Point mutations in a helical minibinder against phosphoribosylpyrophosphate synthetase

The most distinctive residue of this site was an arginine on a helix of the target, phosphoribosylpyrophosphate synthetase from Bacteria. Long and positively charged, it stood beside small and apolar neighbours, so a binder had to satisfy a charge and cover a greasy surface at once. Every structure and every binding effect described here was computed, not measured in a laboratory.

Target sequence: MEKETLAQTVERLTAAGYTEDYRAEREGLRAVKAGCVHAPEDLFIEEVARFEGASDPDEQAAVFALRCVHGARGTWTVAYGPAIDPLDAEMAQRLRDRRPERQSLEPSSPT

Starting binder, 74 residues: HMTKEELKKEVNYIRELLNKAIEKAKKGNKKEAKKELREIEKMIKKIADEVEGDINLFFRLIVLQMELQLYLRQ

Here is the predicted structure of the unmutated complex.
């Protein structure tokens, strides 16, 4: 089985419409291209890709495909091993603490 | 070929191990917590292909690993 690299995963997700670039900040996840910050409570995870870093724990990383309640979609890449960034960890904890089943799978559309 | 319920049970067991390692790291037992983390990583690697298809399970494991890494830095 062929595994995607991190770069290939980001490229695939970008082609699928996850075109924003999210970065953790103190107050939330910054949408770098749009120039605004989204609260983690307004973001939903639509895909997770995990990279074990082969034999180097400093390369342990994950890519998240995120969707904002306002329609923006983007990727957020984090280290989850020893190279961890505390802001990434804080934002991930806030994402975990949201309701887990608020996804776009429901067909309801307001008119 | 695990069922979804078997996978959830295995992931919950791994989460329990991660939480115990986090508590050890909080108490200053960093060497033991690191040893436990290495074993947990091996367990996750063994089920990674099956858990990868379940967003919530995968994400919850990553968050706990991130928490453990933070305590190991202190």
């Amino acid at each position: 089985m062929e595994k995607e690299t991190l770069a290939q995963t980001v490229e695939r997700l970008t082609a699928a419409g996850y075109t924003e670039d999210y970065r953790a900040e103190r107050e939330g996840l910054r949408a770098v291209k749009a120039g605004c910050v989204h609260a983690p409570e307004d973001l939903f995870i639509e895909e997770v890709a995990r990279f074990e870093g082969a034999s180097d724990p400093d390369e342990q990383a994950a890519v998240f495909a995120l969707r904002c309640v306002h329609g923006a979609r983007g990727t957020w890449t984090v280290a989850y091993g020893p190279a961890i960034d505390p802001l990434d960890a804080e934002m991930a904890q806030r994402l975990r603490d949201r309701r887990p089943e608020r996804q776009s799978l429901e067909p309801s559309s307001p008119t | 070929h695990m069922t979804k319920e078997e996978l959830k049970k295995e992931v919950n067991y791994i989460r329990e191990l991660l939480n115990k390692a986090i508590e050890k790291a909080k108490k200053g037992n960093k060497k033991e917590a690191k040893k436990e983390l290495r074993e947990i990583e091996k367990m996750i690697k063994k089920i990674a292909d099956e858990v990868e298809g379940d967003i919530n399970l995968f994400f919850r494991l990553i968050v706990l690993q991130m928490e453990l890494q933070l305590y190991l830095r202190q």

The arginine was the target's R96. The binder met it with its third helix, where F59, V63 and E67 all touched it. Further along that helix, M66, Q69 and L70 covered the target's apolar patch around I84 and A89, and Q65 reached R50 on a neighbouring strand. This starting design was the first baseline, and each mutant below carried one mutation relative to the baseline of its time.

The first mutation was M66->L, in the middle of helix 3. The binder's M66 touched the target's V78, Y80, I84, D88, A89 and A92. The mutant was expected to be a much weaker binder, and the baseline stayed as it was. The model could not place it reliably, so no new contacts could be read. Leucine is apolar too, but shorter than methionine, and probably filled this pocket less well.

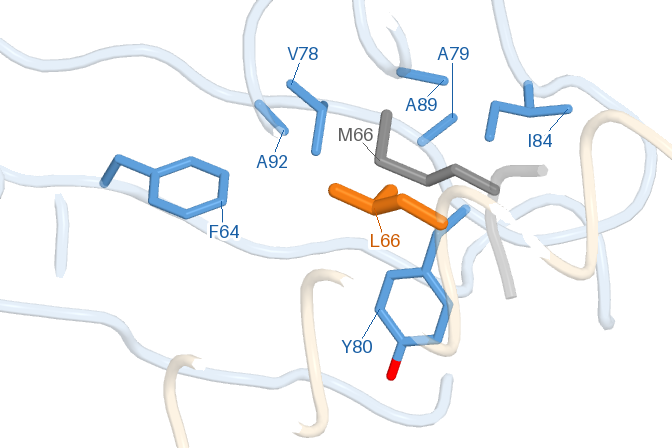
M66->L with the target's F64, V78, A79, Y80, I84, A89 and A92; the old side chain is gray, the new one orange and the target's residues blue. Here and below, any dashes link polar atoms that lie close in one sampled model; the text goes by what most predictions agree on, which may be fewer bonds.

Next came V63->E, one turn before M66. V63 rested against the target's A92, Q93 and R96. The mutation was predicted to impair binding severely, and was dropped. E63 did form a salt bridge with R96, but its contacts with A92 and Q93 were gone, as was the binder's L70 contact with I84. The new charge pair probably did not repay the lost apolar contact.

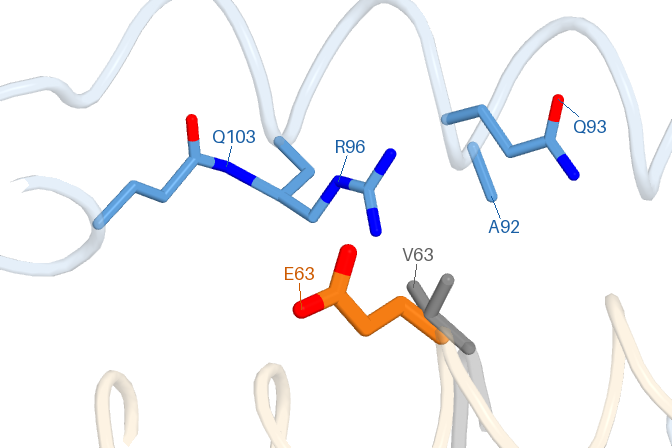
V63->E beside the target's A92, Q93, R96 and Q103.

The third mutant returned to the methionine with M66->Q, which put a polar amide among the same six target residues. It too was expected to be a far weaker binder, and the baseline was kept. Again the model gave no dependable complex. Glutamine is close to methionine in length, so its polarity was the likelier fault in such an apolar pocket.

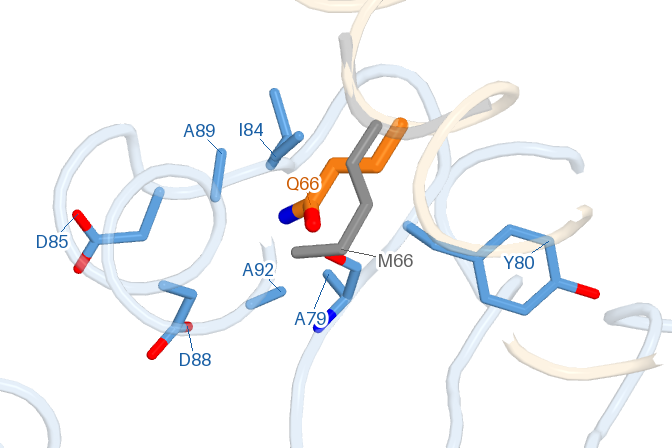
M66->Q, laid onto the earlier design's pose, with the target's A79, Y80, I84, D85, D88, A89 and A92.

E67->D then shortened an acidic side chain on helix 3 while keeping its charge. E67 had made a salt bridge with the target's R96. Predicted binding was about the same, so the mutation was not carried forward. D67 lost the salt bridge and only grazed A89 and Q93, while the binder's I62 gained contact with R50. The shorter side chain probably could not reach R96, yet that loss appeared to cost little.

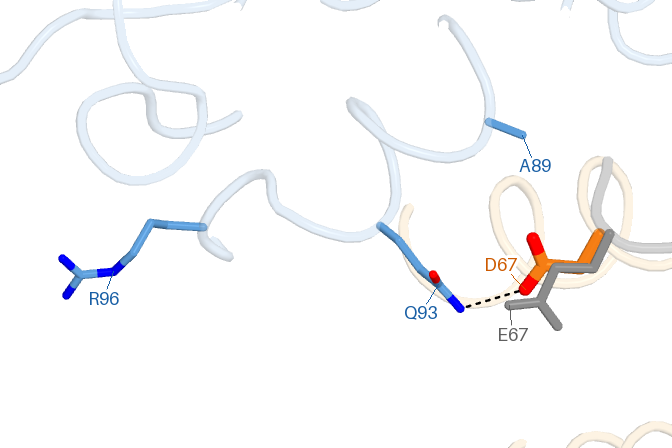
E67->D with the target's A89, Q93 and R96.

F59->R replaced an aromatic ring with a positive charge. F59 had touched the target's I45, F64, A92, L95 and R96. The mutant was expected to be a weaker binder, and the baseline stood. R59 hydrogen-bonded to the backbone of I45 and E46, touched I45 and V48, and formed a salt bridge with D97, as did the binder's R60. M66 also gained F64, but I55 lost I45, F58 lost V48 and V63 lost R96. The new polar contacts probably did not make up for the lost apolar cover.

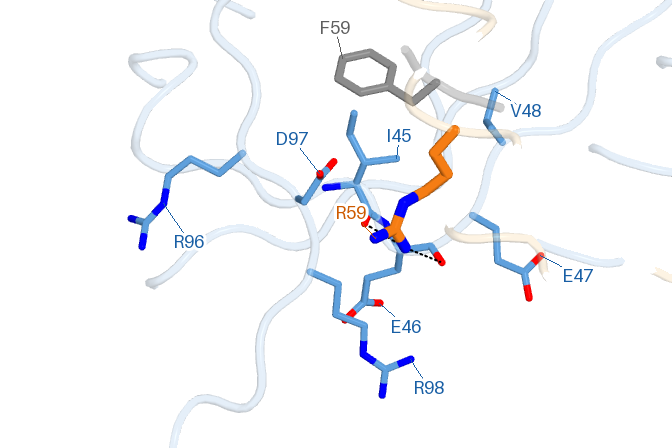
F59->R with the target's I45, E46, E47, V48, R96, D97 and R98.

Q65->I was tried on the face of helix 3 that met the target's strands. Q65 had hydrogen-bonded to the target's R50 and touched Y80. The mutation was predicted to impair binding badly, and Q65 was retained. No trustworthy arrangement emerged. Isoleucine's side chain cannot hydrogen-bond, so R50 was probably left without its partner.

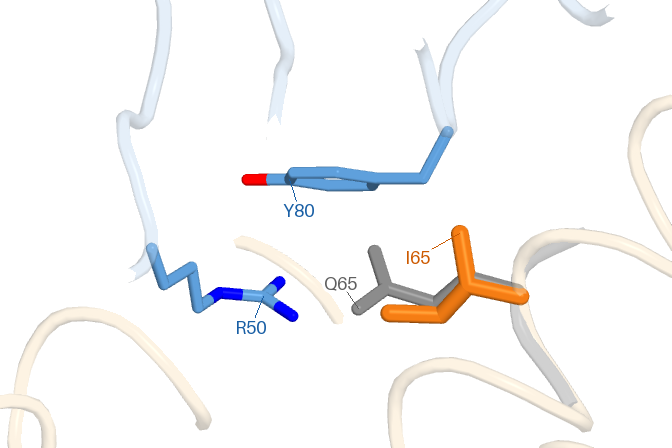
Q65->I, laid onto the earlier design's pose, with the target's R50 and Y80.

I62->Q exchanged an apolar side chain for a polar one. I62 had touched only F64 of the target. The mutant was expected to bind about as well as the baseline, which was left unchanged. Q62 contacted Q93 and R96 instead, but the whole binder sat differently on the target, so the result says little about the original position of I62.

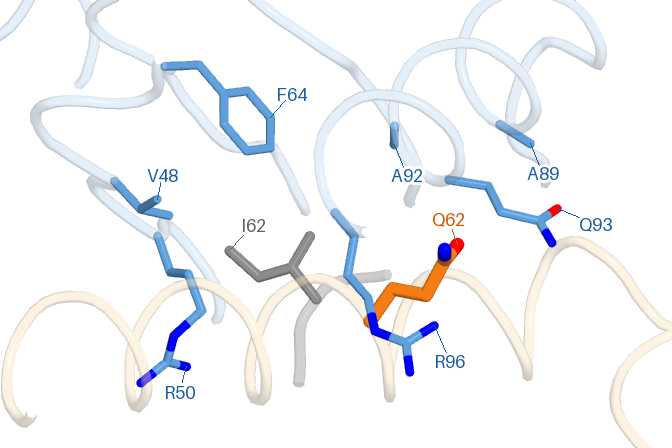
I62->Q with the target's V48, R50, F64, A89, A92, Q93 and R96.

Position 65 was tested again with Q65->R, a longer, charged side chain in place of the one that bonded to R50 and touched Y80. A much weaker binder was predicted, and the mutation was set aside. The model again failed to settle on a complex. Two positive charges, R65 and the target's R50, would be expected to repel each other.

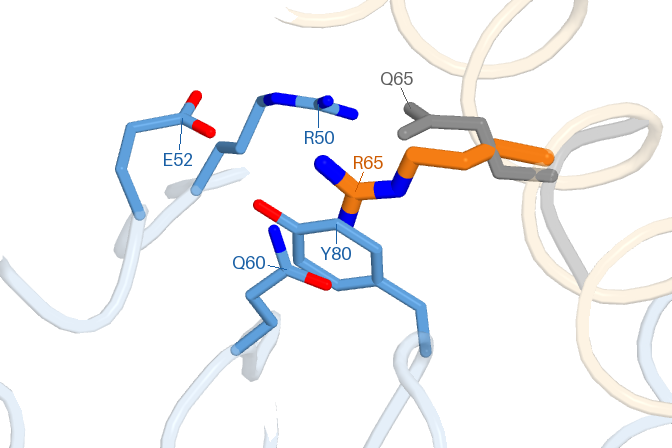
Q65->R, laid onto the earlier design's pose, with the target's R50, E52, Q60 and Y80.

E67->Q kept the length of the glutamate but removed its charge. E67 held the salt bridge with the target's R96. This mutation was predicted to improve binding greatly, and the mutant became the new baseline. Q67 hydrogen-bonded to R96 and also touched Q93. Elsewhere in the binder, F59 gained V48, I62 gained R50 and Q69 gained Y80. A neutral, polar side chain probably suited the mixed surface of Q93 and R96 better than a charged one.

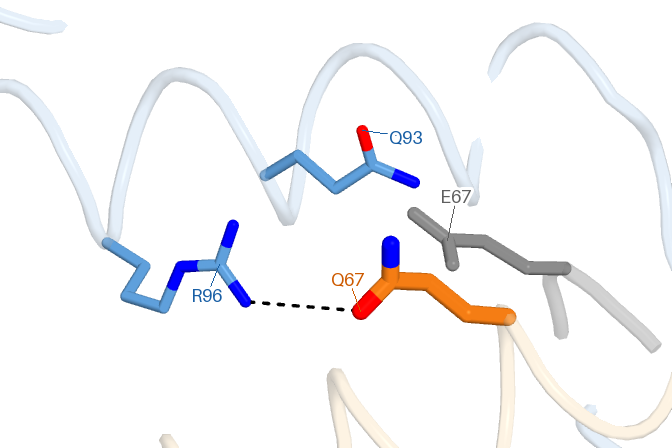
E67->Q with the target's Q93 and R96.

With Q67 in place, Q69->H was made near the end of helix 3. Q69 touched the target's Y80, G81, P82 and I84. The mutant was expected to be a far weaker binder, and was not kept. H69 held G81 and P82 but lost Y80 and I84. The binder's K45 gained the target's E52 and I55 gained E47, while F59 lost V48 and A92, and R60 lost R96. The bulkier ring probably fitted this loop poorly.

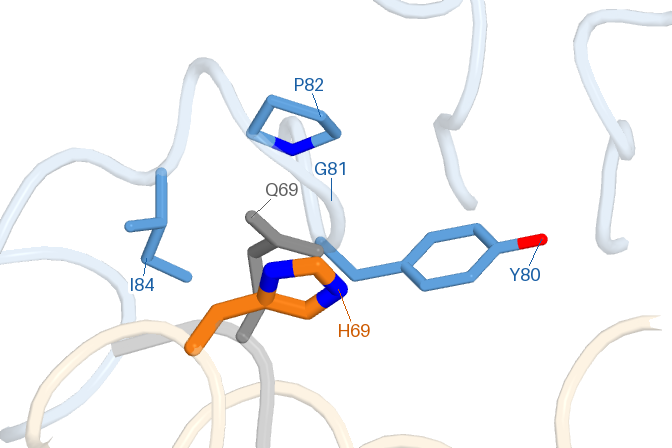
Q69->H with the target's Y80, G81, P82 and I84.

E16->L moved to helix 1, where E16 had no steady contact with the target. The mutant was predicted to be a weaker binder, and the baseline remained. L16 made no steady contact either, so the interface did not explain the loss.

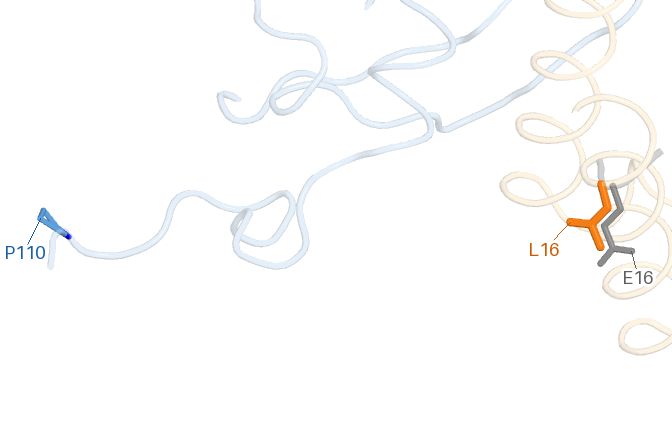
E16->L near the target's P110.

M66->V shortened the central methionine, with its contacts to V78, Y80, I84, D88, A89 and A92. Binding was predicted to be impaired severely, and M66 stayed. No reliable complex was produced. Valine is apolar but small, and probably left much of the pocket empty.

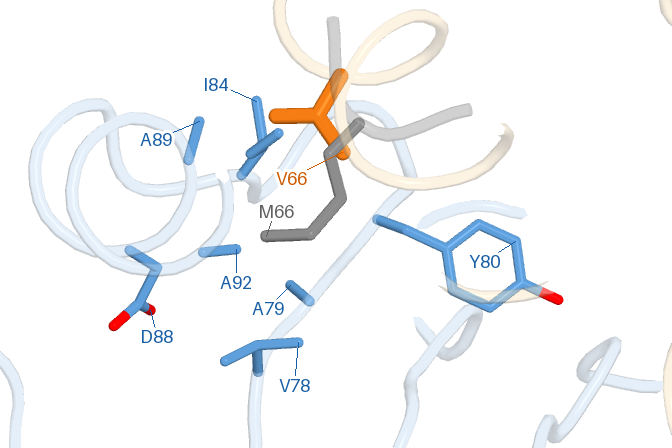
M66->V, laid onto the earlier design's pose, with the target's V78, A79, Y80, I84, D88, A89 and A92.

E16->Q revisited helix 1, removing the charge of a residue without steady target contact. It was expected to be a weaker binder, and was rejected. Q16 brushed the target's P110 and T111, which gave no clear reason for the decline.

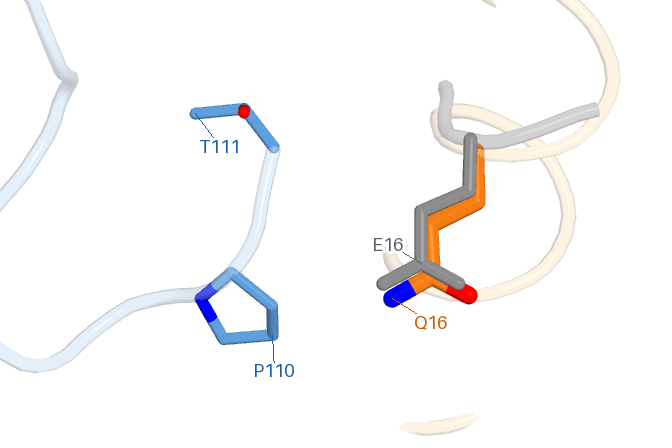
E16->Q with the target's P110 and T111, the old binder laid onto the new pose.

R15->E reversed a charge at the neighbouring position, which also lacked steady target contact. Predicted binding hardly changed, and R15 was kept. E15 came only lightly against R96, too slight a contact to be expected to matter much.

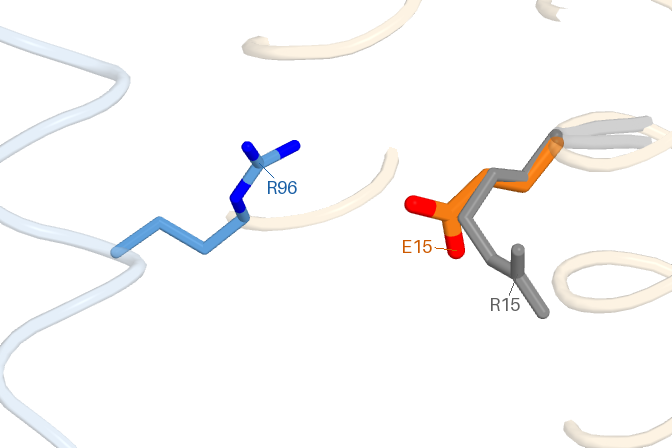
R15->E with the target's R96.

F58->S cut a large aromatic side chain on helix 3 down to a small polar one. F58 had touched the target's V48 and R50. The mutation was predicted to improve binding, and it joined E67->Q in the new baseline. S58 kept V48 but lost R50. The binder's I62 gained the target's A62 and lost R50, F59 lost V48, and R60 lost R96. Contacts fell overall, so they did not account for the gain.

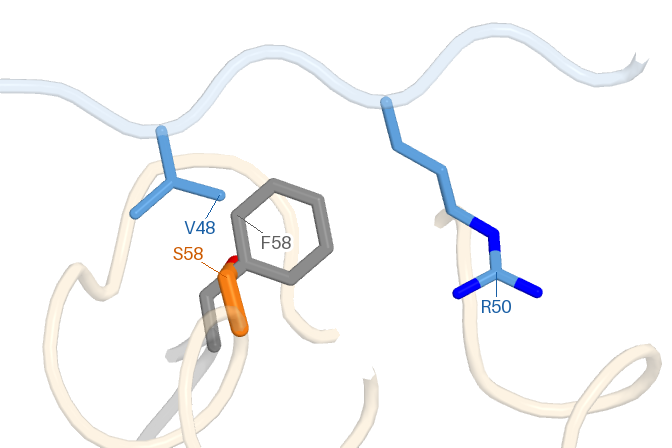
F58->S with the target's V48 and R50.

F59->M tested a flexible apolar side chain where F59 touched I45, F64, A92, L95 and R96. A weaker binder was predicted, and F59 was retained. M59 touched the same five residues, but Q67 lost both Q93 and its hydrogen bond to R96, and L70 lost A89, while R60 gained R96. Losing the aromatic ring may have mattered, though the side chain's own contacts did not show it.

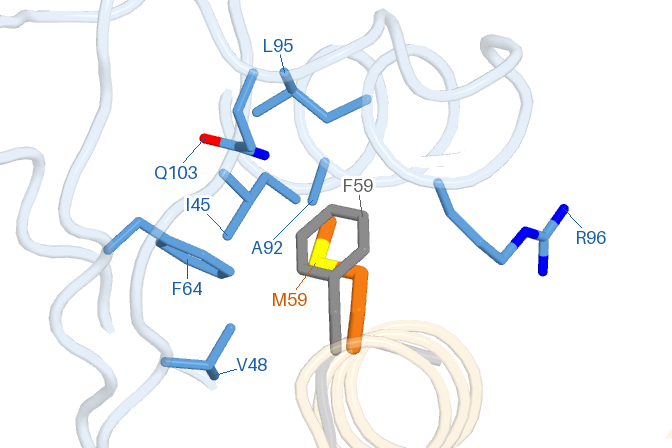
F59->M with the target's I45, V48, F64, A92, L95, R96 and Q103.

Q67->K placed a positive charge where Q67 touched Q93 and hydrogen-bonded to R96. It was predicted to impair binding, and the baseline held. K67 kept only a faint contact with Q93, while the binder's R73 gained P86. Lysine and R96 carry like charges, which probably disfavored the pairing.

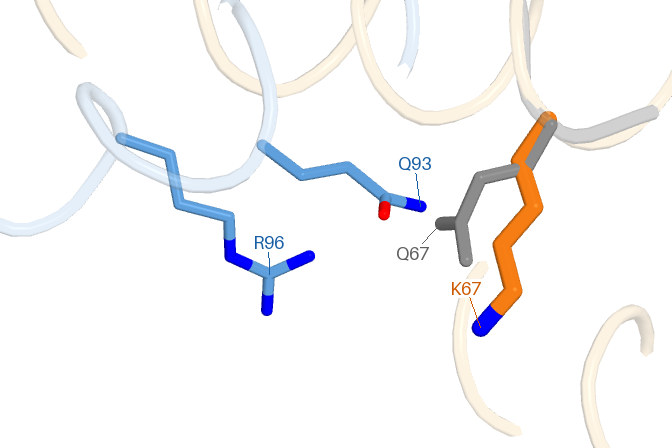
Q67->K with the target's Q93 and R96.

I62->L exchanged one apolar side chain for another of equal size but different shape. I62 touched the target's A62 and F64. The mutant was expected to be a weaker binder, and was not adopted. L62 kept both contacts and added Y80, while the binder's I55 lost E46. That small loss hardly explained the result.

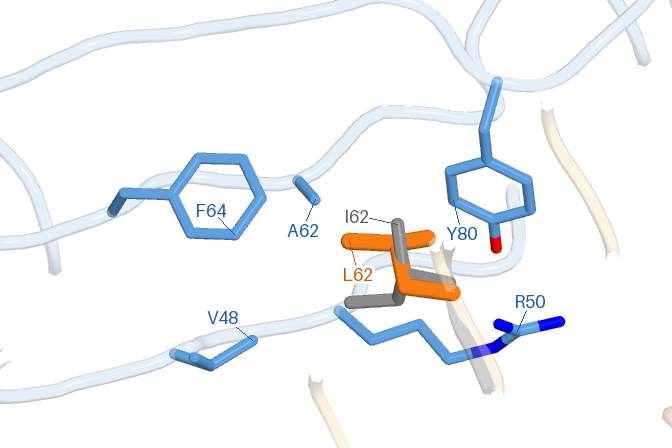
I62->L with the target's V48, R50, A62, F64 and Y80.

F59->G removed the side chain that covered I45, F64, A92, L95 and R96. The mutant was predicted to be a weaker binder, and F59 stayed. G59 made only slight contact with I45 and V48. The binder's N56 touched D97 and hydrogen-bonded to the backbone of R98, and R60 formed a salt bridge with D97, but V63 and Q67 lost their contacts with R96. The missing apolar bulk was the probable cause.

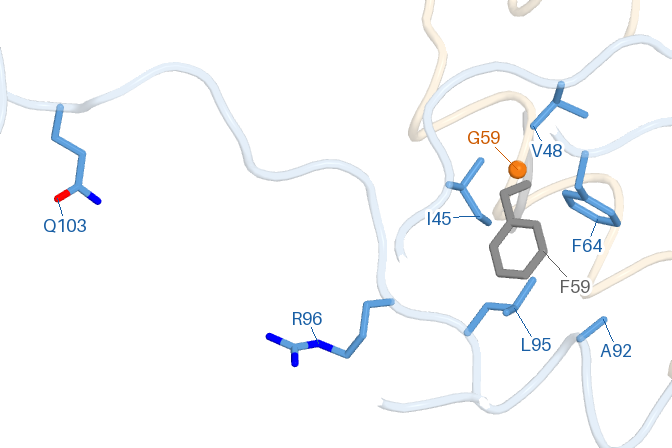
F59->G with the target's I45, V48, F64, A92, L95, R96 and Q103.

The best design overall therefore carried two mutations, E67->Q and F58->S, and was expected to be a far stronger binder than the starting design.

Final binder: HMTKEELKKEVNYIRELLNKAIEKAKKGNKKEAKKELREIEKMIKKIADEVEGDINLSFRLIVLQMQLQLYLRQ

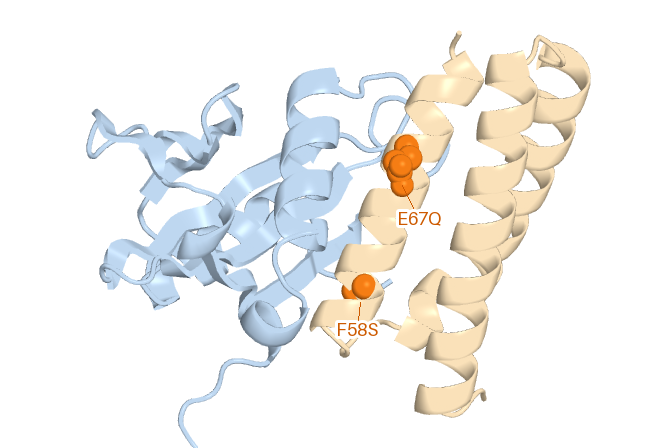
The whole final complex, with the target pale blue, the binder pale orange and the side chains that differ from the start shown as orange spheres.

For this target, the predictions favored a binder whose third helix carried the interface. Position 66 wanted a long, apolar methionine against V78, Y80, I84, A89 and A92; leucine, valine and glutamine all fared far worse. Position 59 favored phenylalanine, since arginine, methionine and glycine were all weaker. Position 67, facing Q93 and R96, favored neutral, polar glutamine: glutamate and aspartate were poorer, and lysine's positive charge was best avoided. Position 65 needed glutamine beside R50 and Y80, not isoleucine or arginine.

Other lessons rested on less. One mutant each supported apolar valine over glutamate at 63, glutamine over histidine at 69, and small serine over phenylalanine at 58. At 62, isoleucine was preferred to leucine, but the glutamine result was clouded by a changed pose. On helix 1, E16 was best left alone for reasons the contacts did not reveal. I55, L70 and R73 also touched the target, but were never mutated, so their importance remained untested.